# Fitting a minibinder to a hydrophobic patch on HPr

Exposed methionine, isoleucine and phenylalanine side chains pose a problem of shape: they offer little hydrogen bonding, so a binder must cover them closely while accommodating the polar groups nearby. Such a site lies on our target, an HPr family phosphocarrier protein from Eubacteriales. Every structure and binding outcome here comes from computation, not experiment.

Target sequence: MFNIPITITNQKEIMDVFEIFTKFPHETIMIKNGDIAIDGHSIMGFFSLDINKPVELVLNSEPTESFTNALSKYMVAA

Starting minibinder, 94 residues: MKKLSLDEIIEEVAKLGPDPPYLKGLRNLLTFLIEEHPEDEEVTEKPSSLTRKGRGSYMKSSKYDPKEKSYLFEVEAEGKSIKFKLKNGIFVIL

Predicted starting complex, target first:
């Protein structure tokens, strides 16, 4: 399991991240948001996200360079 | 042909039994689409960003028809489905 914390600040960014995920349809992505977990390829799930709570991507395999590069803007610099 | 409010269409989808986060997400999505495309507004160039290729959890399809200025959705849960249209803030089950 590979966890990637991300930051989403508004509704437009929710859509932008979802669009990125559509370019990686074979990646198994879950999104943790507080005490819920949703399918990363589900637009209904994406719109349930509470941007006031931590958002964490959970992958079942190590993220590729192309995936990481696509999401670099949203990744937490810790 | 019965015209439904947002609350009414959400109630109809809830009968299919989708998990609660996804039902909440559907309400938020439809609210977002209503606010982005107020009634009788000119077609914008960005509705296609909400079009989904292929299938995901519960949302079997979603499409925007720029000629009719409407969204078409199909939601499936527990082997049951509902198709509906959103136009000018009003929902119609198909």

Initially, binder helix 2 lies across target I43, M44, G45 and F47, with strand 2 alongside. Each mutant is made from, and compared with, the template, meaning the best design so far.

## 1. Y22M and S49F

Binder Y22, in helix 2, touches target I38, S42, M44 and G45 and hydrogen-bonds to the D39 backbone. Loop residue S49 grazes target M15 and E19.

The mutant is less likely to bind, by the model. M22 keeps only target M44 and G45, while F49 reaches target M15, F18 and I43. The tyrosine's contacts may matter in this pose, or phenylalanine may suit the loop poorly.

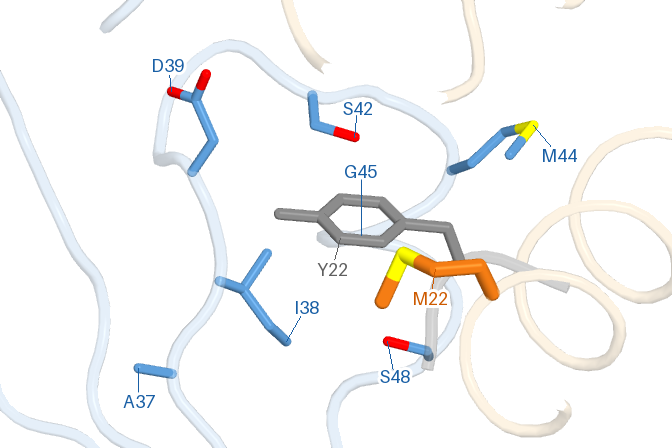
Y22M near target D39, M44 and G45, with the old side chain gray, the new one orange and target residues blue. Only one of the repeated predictions is pictured each time, with dashes for its possible hydrogen bonds; some don't hold up in repeat predictions, and the text doesn't count them.

## 2. G25A

Binder G25, in helix 2, lightly touches target M44, F47 and S48.

Alanine makes predicted binding far less likely. No reliable pose emerges, suggesting that even a methyl group obstructs the helix's close approach.

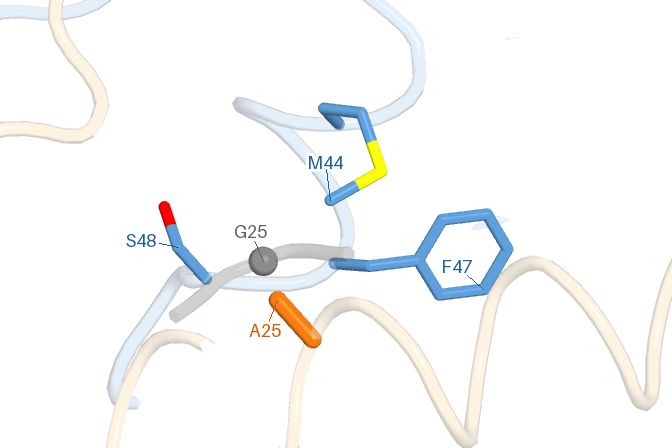
G25A beside target M44, F47 and S48.

## 3. P21S and Y58M

Binder P21, in helix 2, rests on target I36, and Y58, in strand 2, on target M44.

By the model, this pair is far less likely to bind. Its placement is uncertain, so contacts cannot explain the result.

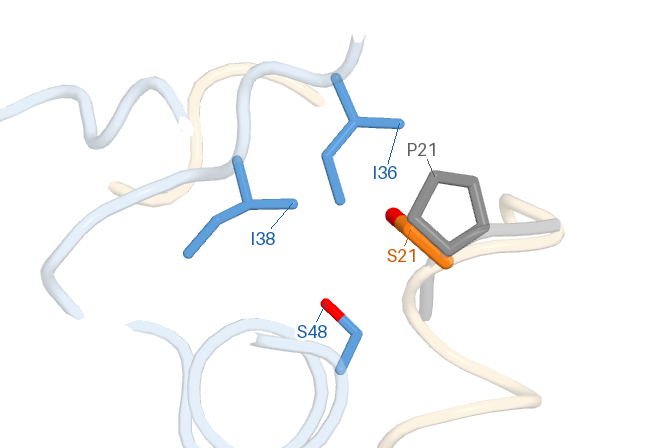
P21S, overlaid on the template's pose, near target I36, I38 and S48.

## 4. P21I and F32Y

Along binder helix 2, P21 contacts target I36 and F32 contacts target F47.

The model finds this mutant more likely to bind, and it becomes the template. I21 retains target I36, while Y32 spans target Q11, M15 and F47. Tyrosine's longer reach and polar tip plausibly suit this edge of the patch, though I21 may contribute.

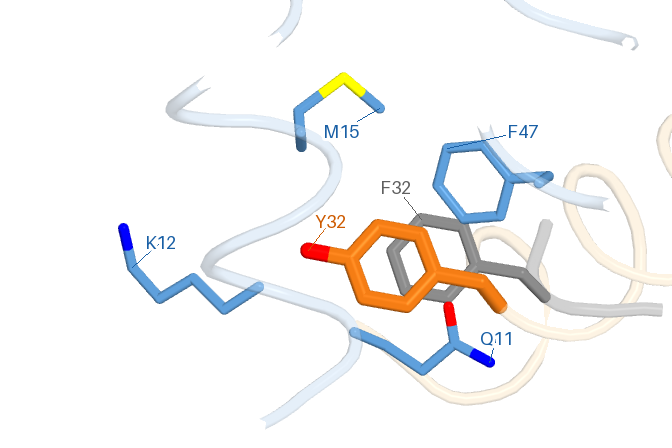
F32Y among target Q11, K12, M15 and F47.

## 5. L29G and S48Y

Binder L29, in helix 2, lies against target I43 and F47. The binder's loop residue S48 has no steady partner.

Binding is less likely, by the model. In a different pose, G29 only grazes target M44 and F47, and Y48 meets target M44, G45 and S48. The added ring may not compensate for losing leucine's hydrophobic bulk.

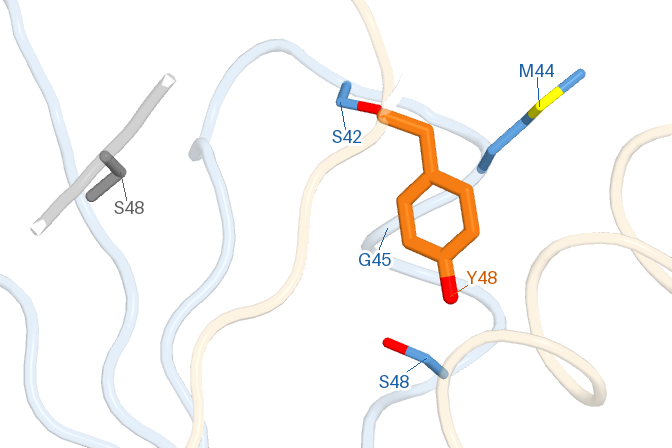
S48Y near target M44, G45 and S48, with the old binder overlaid on the new pose.

## 6. G25A and E45D

Binder G25 skims target M44, F47 and S48, while E45, in strand 1, makes no consistent contact.

This combination is far less likely to bind, by the model. A25 presses against those three residues, and D45 hydrogen-bonds to target S42 and touches M44. However, the pose shifts: I21 loses target I36, and Y22 loses target I38 and D39. The methyl group may be displacing the helix.

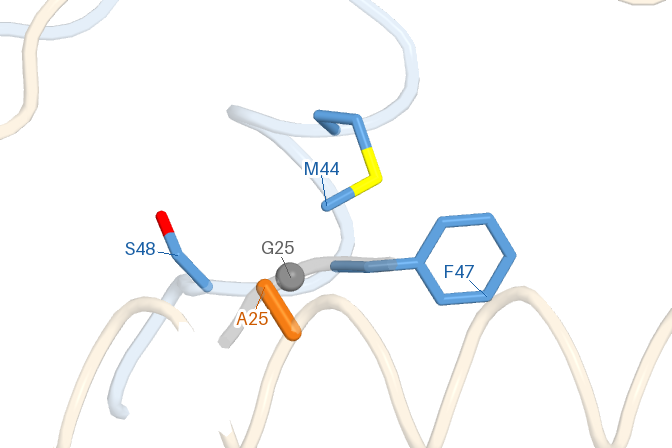
G25A facing target M44, F47 and S48.

## 7. E41I and S62L

Neither binder E41, in strand 1, nor S62, in strand 2, steadily touches the target.

The model rates the mutant far more likely to bind, and both substitutions enter the template. I41 covers target M15, while L62 just brushes target I43. A shifted pose brings binder V43 onto target F18 and I43, and T51 onto target I38. Meanwhile Y22 leaves target S42, and Y58 and M59 draw back from target M44. Broader hydrophobic coverage probably helps, although neither substitution is tested alone.

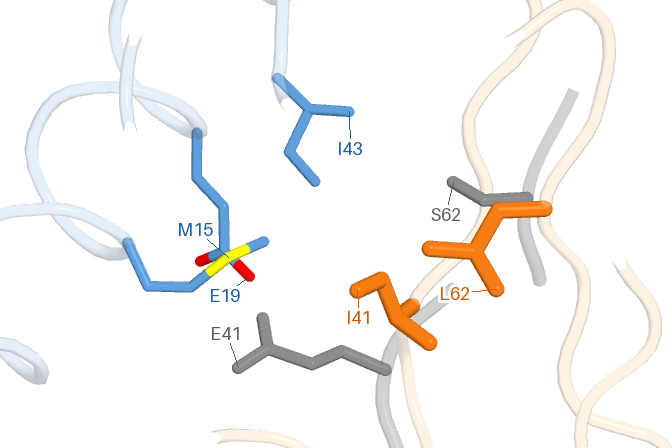
E41I and S62L with target M15, E19 and I43.

## 8. G25W and I41H

Binder G25 sits close to target M44, F47 and S48, and I41 covers target M15.

Predicted binding becomes far less likely, with no dependable pose. Tryptophan probably cannot fit, and the more polar histidine may be a poorer partner for methionine.

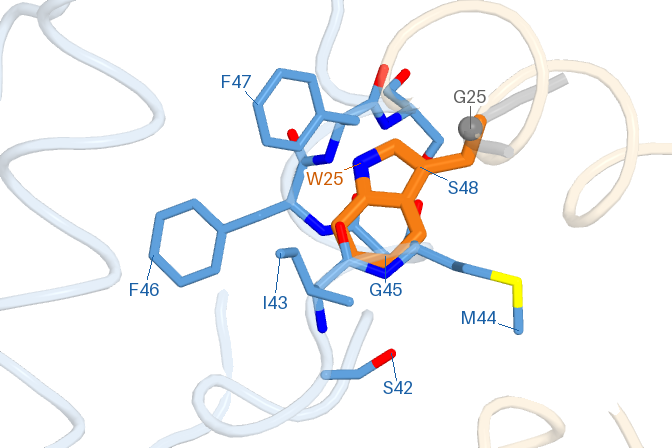
G25W, overlaid on the template's pose, near target M44, F47 and S48.

## 9. G25M and S49Y

Binder G25 faces target M44, F47 and S48, while S49 now grazes target D39.

This mutant is far less likely to bind, by the model, which cannot place it with confidence. Even a flexible side chain seems too large at position 25, though Y49 may share the blame.

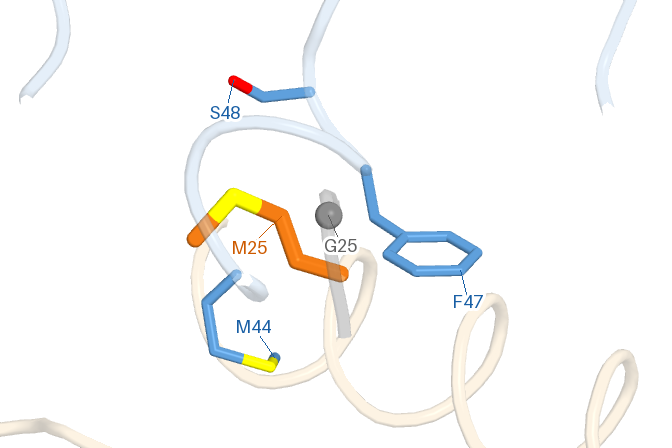
G25M beside target M44, F47 and S48.

## 10. Y32W

Binder Y32 contacts target Q11, M15 and F47.

With tryptophan, the design is about as likely to bind, by the model, so the template keeps tyrosine. W32 has the same partners, suggesting that either ring serves. Elsewhere, Y22 gains target S42 and L50 gains target M30, while T51 loses target I38.

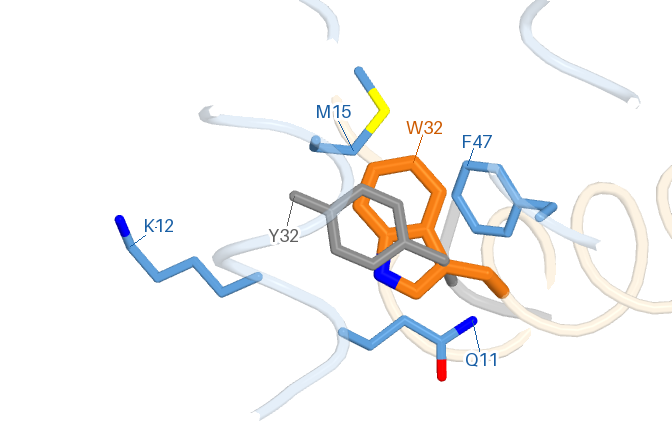
Y32W among target Q11, K12, M15 and F47.

## 11. I41Y and M59I

Binder I41 touches target M15, and M59, in strand 2, touches target I43.

By the model, binding is far less likely. Y41 adds target I43, I59 adds target M44, and L50 reaches target M30. However, binder V43, T51 and V75 lose target F18, I38 and M44, respectively. A bulky ring or a stiffer, branched side chain may unsettle neighboring contacts.

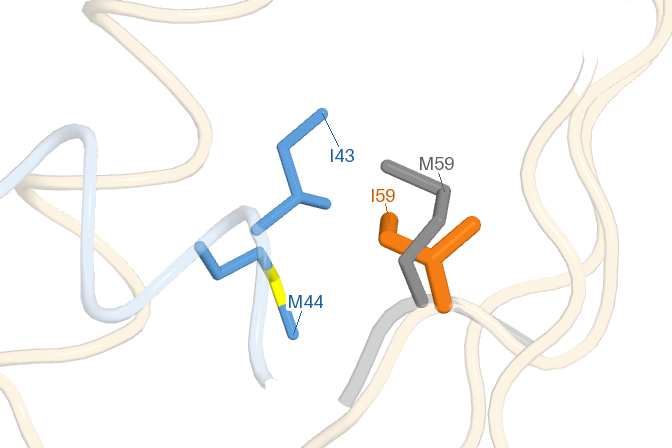
M59I next to target I43 and M44.

## 12. L29I and I41F

Binder L29 meets target I43 and F47, while I41 meets target M15.

These substitutions leave the design far less likely to bind, by the model. I29 adds target M44, F41 adds target F47, and binder K24 and E45 gain contacts with target S48 and I43. Yet binder Y32, V43 and S48 lose packing against target M15, F18 and D39, respectively. As in mutant 11, a ring at 41 may crowd its neighbors, though altered branching at 29 could also matter.

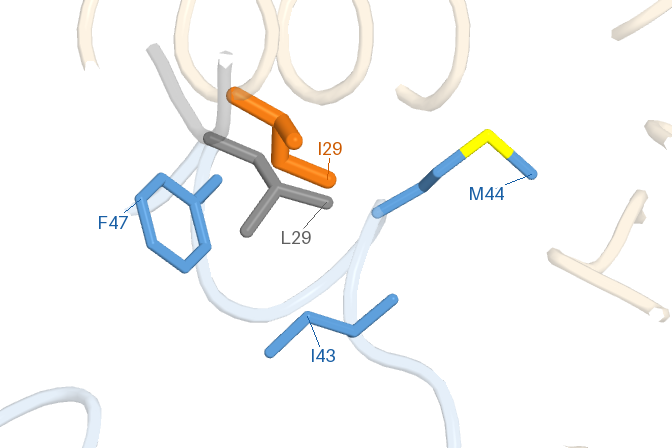
L29I against target I43, M44 and F47.

## 13. Y22M

In the current template, binder Y22 contacts only target M44 and G45.

Methionine makes the design more likely to bind, by the model, and is carried forward. Its partners are unchanged, so contacts do not explain the gain; a flexible chain may simply fit better. Mutant 1 differed in carrying S49F and in having more tyrosine contacts to lose.

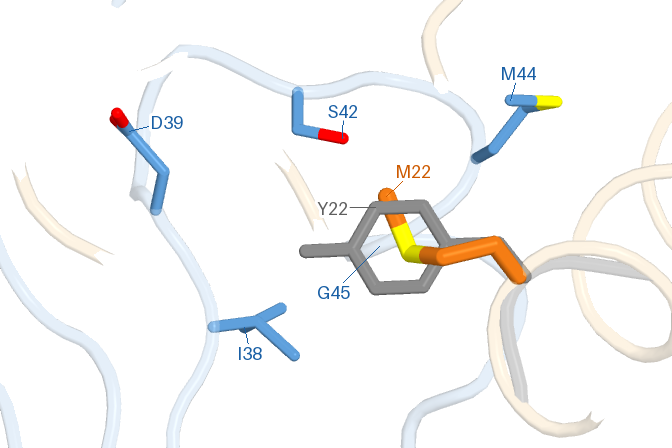
Y22M near target S42, M44 and G45.

## 14. V43G and L50S

Binder V43, in strand 1, nestles against target F18 and I43, and loop residue L50 against target T28 and D39.

The model judges this mutant far less likely to bind. Neither replacement holds a steady contact, and T51 loses target I38. Removing nonpolar bulk probably leaves the patch less covered.

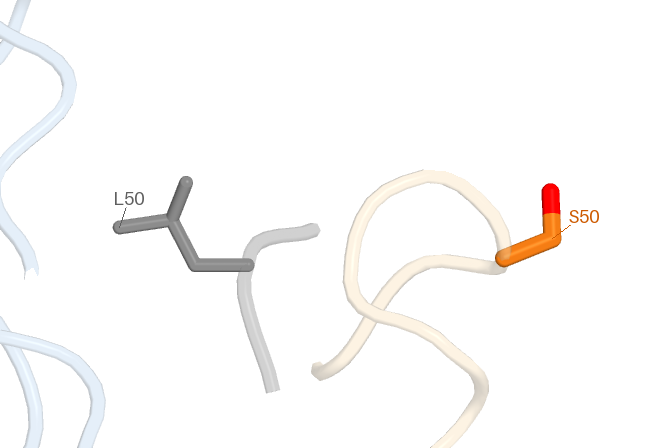
L50S, with the old binder overlaid on the new pose and no target residue near enough to draw.

## 15. E45T and L50S

Binder E45 now touches target S42 and hydrogen-bonds to the target I43 backbone. L50 leans on target T28 and D39.

Modelled binding is far less likely. T45 merely brushes target H41, S50 has no steady partner, and binder S48 and T51 lose target D39 and I38, respectively. Threonine may be too short for the hydrogen bond, but L50S, shared with mutant 14, could explain both results.

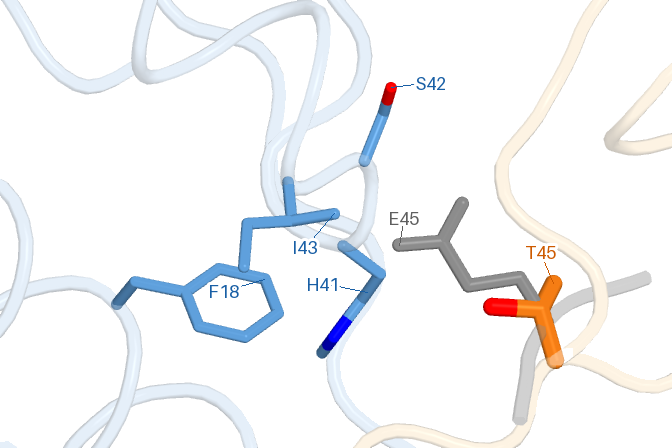
E45T near target H41, S42 and I43.

## 16. Y58L

Binder Y58 now makes only glancing contact with target M44.

The leucine mutant is less likely to bind, by the model. L58 also grazes target M44. T51 loses target I38, but mutant 10 tolerates that loss, so the cause remains unclear.

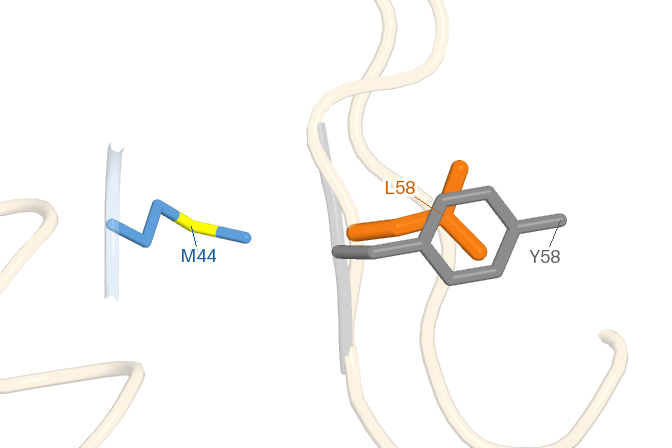
Y58L beside target M44.

## What this target wants

The best design overall is mutant 13, carrying P21I, Y22M, F32Y, E41I and S62L. By the model, it is far more likely to bind than the start.

Final sequence: MKKLSLDEIIEEVAKLGPDPIMLKGLRNLLTYLIEEHPEDIEVTEKPSSLTRKGRGSYMKSLKYDPKEKSYLFEVEAEGKSIKFKLKNGIFVIL

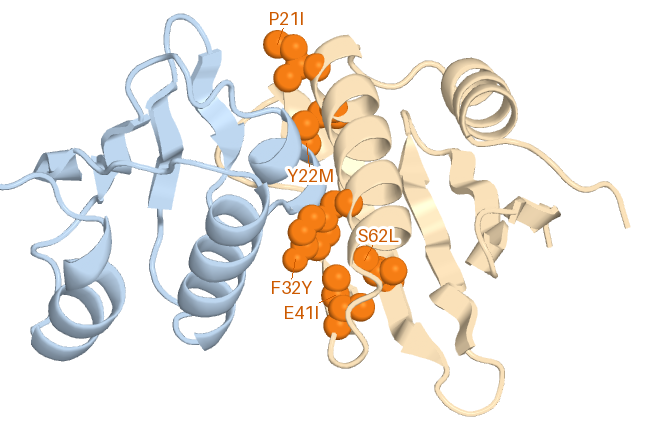
The final complex, with the target pale blue, the binder pale orange and side chains that differ from the start as orange spheres.

The predictions favor a close hydrophobic fit over target I43, M44, G45 and F47, supplied by binder M22, L26 and L29 with support from M59 and V75. They favor glycine at binder position 25, and tyrosine or tryptophan at 32 to reach target Q11 and M15. Aliphatic binder residues widen the coverage: I41 at target M15, V43 at target F18 and L50 at target T28.

Hydrogen bonds border this modelled core, from binder N28 and E45 to the backbones of target F47 and I43, and from binder S48 to target D39.

On the binder, the predictions disfavor every side chain tried at 25 and leucine at 58. Rings at 41 and smaller residues at 29, 43, 45 or 50 also look best avoided, although that evidence comes entirely from paired substitutions.